User: The target is a UspA domain-containing protein from Clostridium: MFYMTKKKILVPLDGTDRSMHSLDWLKKLFKEDKVTITLMTIREIVMANDMTITNSTIEQAQKDTDEILDKAEKKLEGYEVEKYSDFGSAPDKILLKSKLDNYDVIIMTKSNKKGLARIIGSVTNKVLKNADTLVIVVPE

My starting design is a 63-residue minibinder: MDADEALEFIDEHFEKGDDDVIVVFRKLKDGEYRPFVLNASDETERLVDFLDDIFEEHKEERQ

Predicted structure:
């Protein structure tokens, strides 16, 4: 009775090509039968109050997240994949999801821009500072 | 290293313009981070072996 517990991997995606390239690295580093993958996207809507958010804004955000997650899922054919979306602060939601569902590793890319004041983006920065999981930062 | 040092470490590697490293961060009990730098051009089998070792160290400490 030997259990090979699959590693639970959380992959935050923002819809950029940069974040999608992390899936190529994931496939290189982890075999299909060794992992379960949660693809996660968060829409950061500025929350002023309920009067500034409309149903059409929410519906568009949901369509955008569905498109991101569907594209990413297609890249991971053969893997056990869960799609997850939420609204709010991306780093806070990533950290909360990571703790609640007990992930083993978070895979993130480096910053959105190169050669400016900070290469690491604010989301990756906050996740690195606060996560208790392994955090893998992959190149573009 | 601490979290600020880890961020500077990443910034230095990525400022070279040739991003062929993978950085794995493991958070230690005292709140410091232990980085592992892997050459992204290494053979996949070697990268996987390193990750397995890092992963086992992390699981052992979490218990």
């Amino acid at each position: 009775m030997f259990y090979m517990t699959k590693k639970k991997i959380l992959v935050p995606l923002d819809g950029t090509d940069r974040s999608m390239h992390s899936l190529d690295w994931l496939k290189k580093l982890f075999k299909e039968d060794k992992v379960t993958i949660t693809l996660m996207t968060i829409r950061e809507i500025v929350m002023a109050n309920d009067m500034t958010i409309t149903n059409s804004t929410i519906e568009q955000a949901q369509k955008d997240t569905d498109e991101i997650l569907d594209k990413a899922e297609k890249k991971l054919e053969g893997y056990e994949v869960e799609k997850y979306s939420d609204f709010g602060s991306a780093p806070d939601k990533i950290l909360l999801k990571s703790k609640l569902d007990n992930y083993d590793v978070i895979i993130m890319t480096k910053s959105n821009k190169k050669g400016l004041a900070r290469i690491i983006g604010s989301v990756t920065n906050k996740v690195l500072k606060n996560a208790d999981t392994l955090v893998i930062v992959v190149p573009e | 290293m601490d979290a600020d040092e880890a961020l500077e470490f990443i910034d230095e590697h990525f400022e070279k313009g040739d991003d062929d490293v993978i950085v794995v961060f493991r958070k230690l009990k005292d709140g410091e981070y232990r980085p592992f730098v892997l050459n992204a051009s290494d053979e996949t089998e070697r990268l996987v072996d390193f990750l397995d070792d890092i992963f086992e160290e992390h699981k052992e400490e979490r218990q």

What is the site like?

Reply: The binder's first strand pairs with the target's strand at V135 and V137. Its first helix lies by target I119, I120 and K129, and its second runs past K28, L29 and L134. All structures and binding outcomes here are computed, not measured.

User: For the first trial, does changing the binder's L to A at position 7 improve or worsen binding?

Reply: Neither; the prediction looks neutral, so the starting design remains the current lead. Leucine in the first helix rests against target N125, whereas alanine only grazes N125 and I120. New contacts from binder I10 and D11 may compensate.

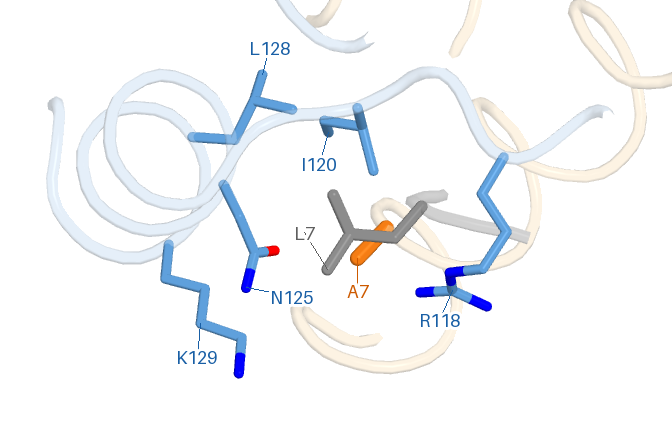
L to A at position 7 near target I120 and N125, with the old side chain gray, the new one orange and target residues blue. Throughout, dashed lines are the polar contacts of just the one model drawn; the text goes by what most predictions agree on, which may be fewer bonds.

User: Does H to K at position 58 make it bind better?

Reply: No, predicted binding is far worse. This second-helix histidine hydrogen-bonds to the backbone of target D132 and touches L134. Lysine yields no reliable pose, so I can only infer that the compact ring fits better.

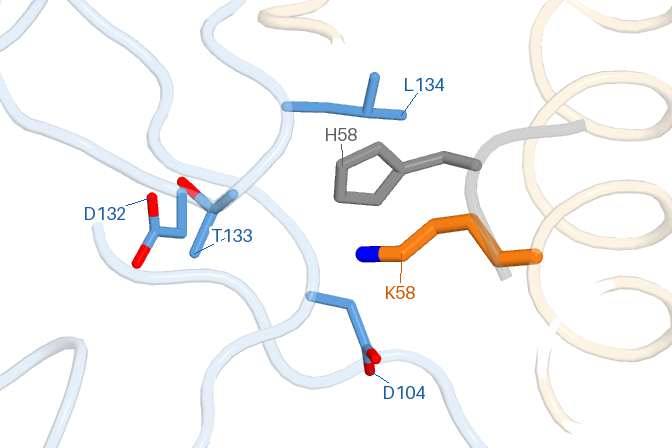
H to K at position 58, overlaid on the earlier pose, near target D132 and L134.

User: Is R to F at position 26 favorable?

Reply: No, it is predicted to be strongly unfavorable. Arginine in the first strand lies against target L134. With phenylalanine the complex cannot be modelled confidently, perhaps because a rigid ring is hard to accommodate here.

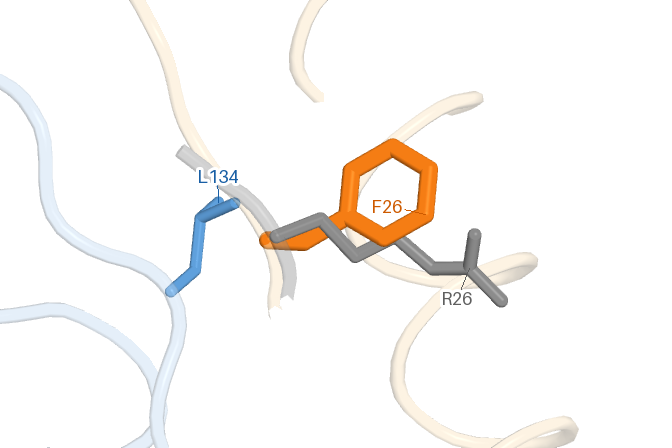
R to F at position 26, beside target L134.

User: Is R to M at position 26 an improvement or a regression?

Reply: A predicted improvement, and it becomes the current lead. Methionine keeps the contact with target L134. It is flexible like arginine but uncharged, which plausibly suits a leucine neighbor without the bulk of a ring.

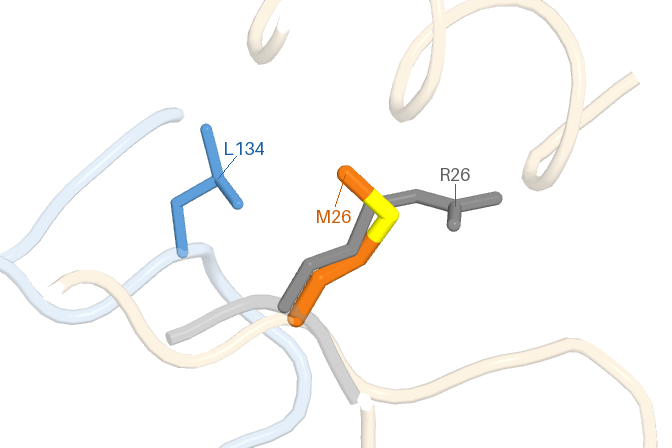
R to M at position 26, beside target L134.

User: Summarize the consequence of F to Q at position 55.

Reply: Greatly reduced binding, as modelled. Phenylalanine in the second helix nestles among target K7, F30, D104, V105 and L134. Glutamine hydrogen-bonds to K7 and still meets L134 but loses the rest, suggesting that a polar bond cannot replace the ring's coverage.

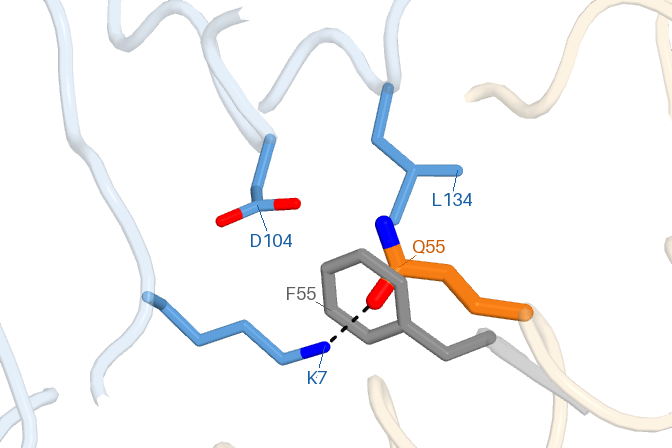
F to Q at position 55, with the old binder overlaid on the new pose, near target K7, D104 and L134.

User: Classify A to T at position 40: enhancing, neutral or detrimental?

Reply: Neutral in the prediction, so it is not kept. Both residues touch target W25 from a binder loop, and the extra bulk apparently adds nothing.

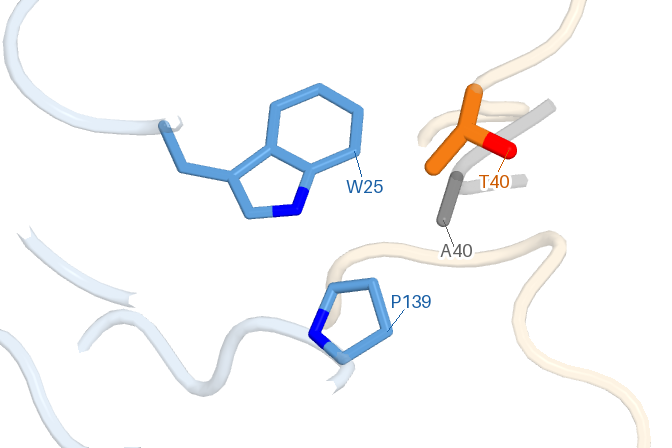
A to T at position 40, near target W25 and P139.

User: Does I to Q at position 54 help or hurt?

Reply: It is predicted to hurt badly. Isoleucine in the second helix leans on target L134, while glutamine leaves the binder's placement uncertain. A polar amide is probably a poor partner for that leucine.

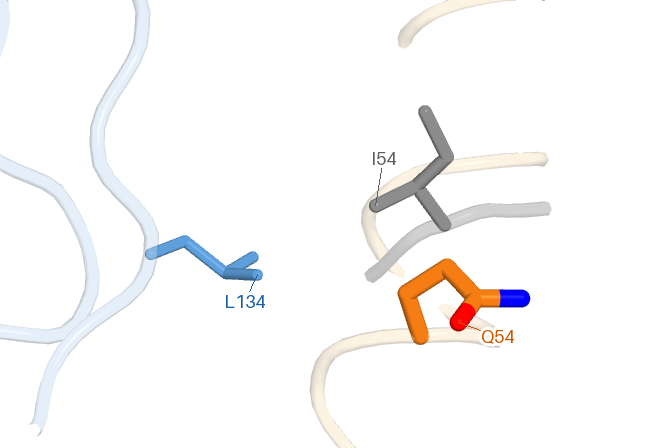
I to Q at position 54, beside target L134.

User: Does L to T at position 51 strengthen binding?

Reply: No, computed binding falls sharply. Leucine in the second helix contacts target L29, and no dependable pose emerges with threonine. Being shorter and more polar, it likely covers this greasy spot poorly.

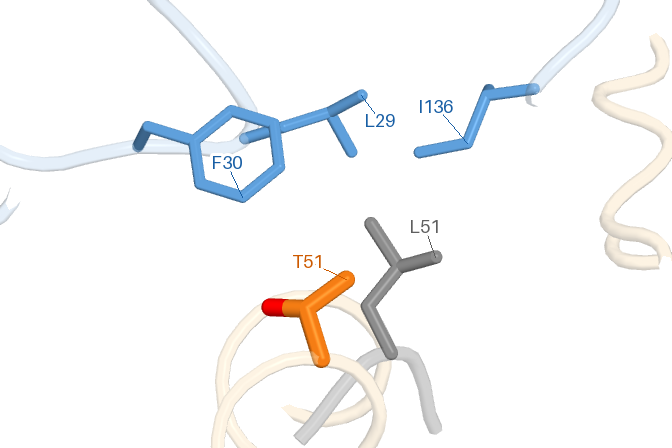
L to T at position 51, near target L29, F30 and I136.

User: Is F to M at position 25 a favorable change?

Reply: Yes, it is predicted to be favorable and joins the current lead. Both residues touch target L128 and pair with V135 through the backbone. Elsewhere, binder D11 gains a salt bridge to R118 and F14 reaches I119, so the flexible methionine may let the first helix settle closer.

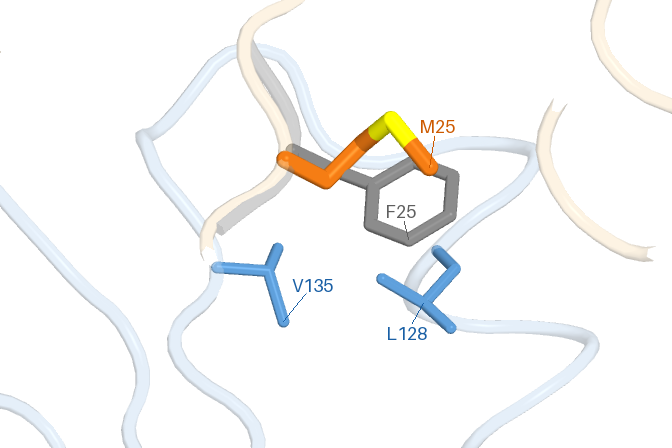
F to M at position 25, near target L128 and V135.

User: How does L to Q at position 51 compare with the current lead?

Reply: It is a large predicted regression. Glutamine retains leucine's contact with target L29, hydrogen-bonds to its backbone and also touches F30. Since both polar replacements fare badly, hydrophobic character seems to matter more than added contacts.

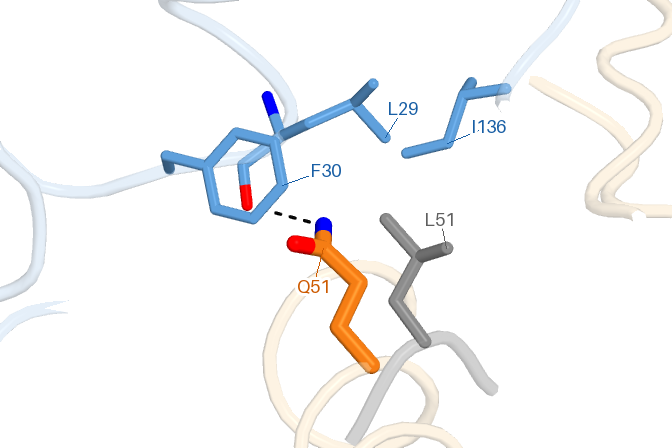
L to Q at position 51, near target L29, F30 and I136.

User: What is the consequence of V to I at position 48?

Reply: Essentially unaltered binding is expected, so valine stays. Either side chain meets target L29 from the second helix, and the extra carbon finds no new partner.

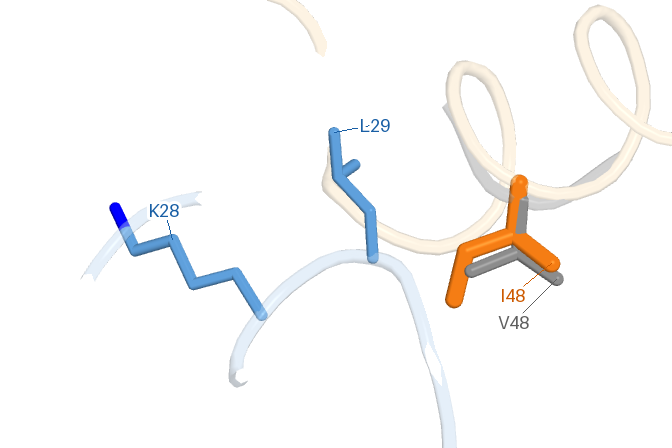
V to I at position 48, near target K28 and L29.

User: How would you classify F to I at position 14?

Reply: As neutral in the model, leaving the current lead unchanged. Phenylalanine in the first helix touches target K110, I119, I120 and V137. Isoleucine keeps only I119, and binder D11 loses its salt bridge to R118. The contacts do not explain why this costs so little.

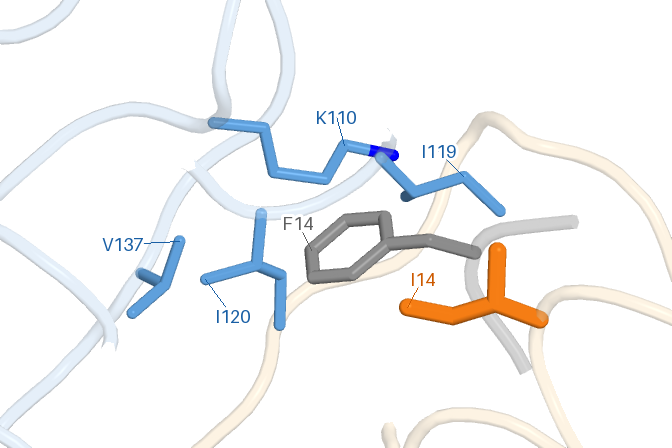
F to I at position 14, near target K110, I119, I120 and V137.

User: Does F to M at position 55 improve or worsen binding?

Reply: It worsens predicted binding, though less than glutamine does. Methionine preserves the contacts with target K7, F30 and V105 but loses L134. Staying hydrophobic seems to help, yet the ring apparently fills the space better.

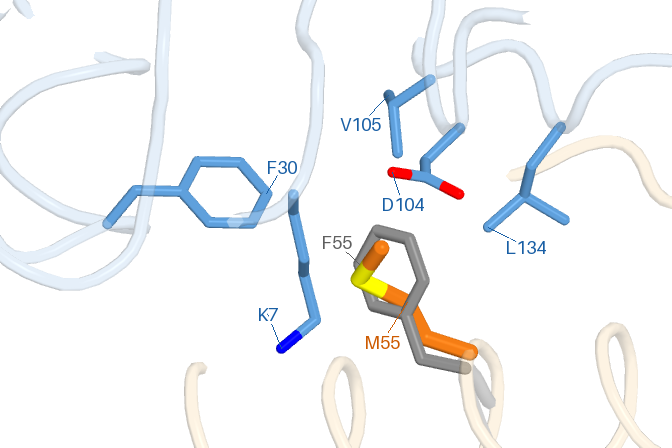
F to M at position 55, near target K7, F30, V105 and L134.

User: Does D to E at position 11 make it bind better?

Reply: Yes, predicted binding goes up, and this becomes the current lead. Aspartate in the first helix already forms a salt bridge with target R118 and a hydrogen bond to the I120 backbone. Glutamate keeps both, adds a bond to the I119 backbone and lies against both isoleucines. Its extra length probably seats the acid better against this loop.

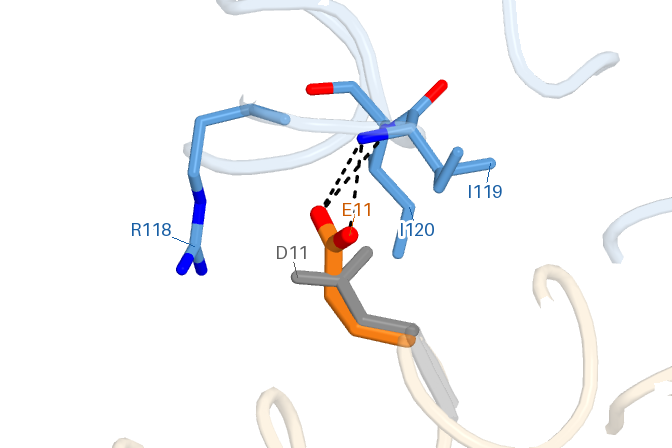
D to E at position 11, near target R118, I119 and I120.

User: Is T to I at position 44 favorable?

Reply: No, the prediction is unfavorable. Threonine in the second helix touches target K28, and isoleucine adds W25 and L29. However, binder E11 loses its backbone bonds to I119 and I120, and F14 leaves V137. The extra bulk may shift the binder at the expense of its other side.

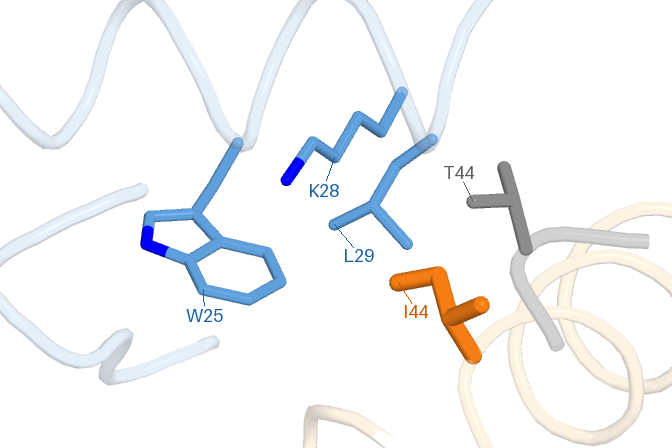
T to I at position 44, with the old binder overlaid on the new pose, near target W25, K28 and L29.

User: Is F to K at position 55 an improvement or a regression?

Reply: A large regression, as computed. Lysine forms a salt bridge with target D104 and still touches L134, but gives up K7, F30 and V105. Binder D19 also loses its salt bridge to K110. As with glutamine, a polar interaction seems a poor trade for hydrophobic coverage.

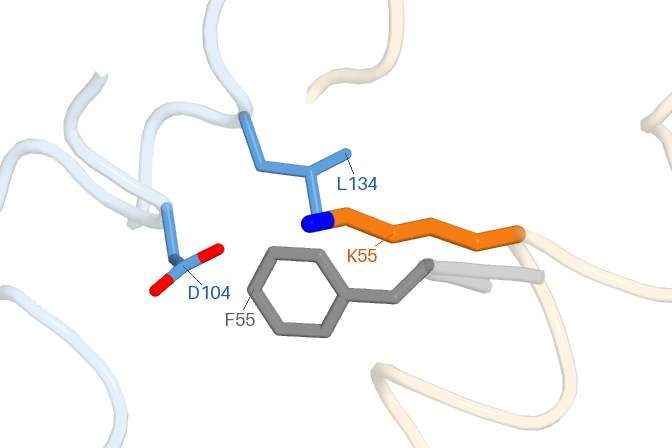
F to K at position 55, with the old binder overlaid on the new pose, near target D104 and L134.

User: Which design is best overall?

Reply: The one carrying R to M at position 26, F to M at position 25 and D to E at position 11. It is predicted to bind far better than the start, with a confidently modelled interface.

Its sequence is: MDADEALEFIEEHFEKGDDDVIVVMMKLKDGEYRPFVLNASDETERLVDFLDDIFEEHKEERQ

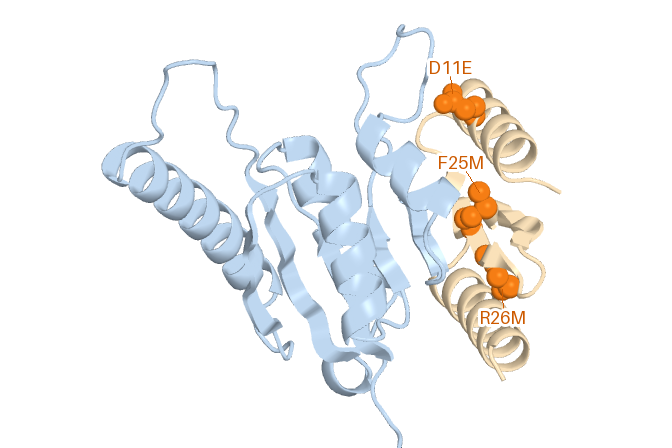
The final complex, with the target pale blue, the binder pale orange and the changed side chains as orange spheres.

User: What does this target want from a binder?

Reply: The predictions favor a strand paired with target V135 and V137, carrying flexible, nonpolar methionines at binder positions 25 and 26 against L128 and L134. In the second helix, they favor hydrophobic L51 and I54 against target L29 and L134, an aromatic F55 reaching F30 and V105, and H58 bonding to the D132 backbone. In the first helix, they prefer glutamate at position 11, which engages target R118 and the backbone of I119 and I120.

Binder positions 7, 14, 40 and 48 tolerate the replacements tried, without predicted gain. The predictions argue against polar side chains at 51, 54 and 55, even when they form new bonds, and against phenylalanine at 26, isoleucine at 44 and lysine at 58.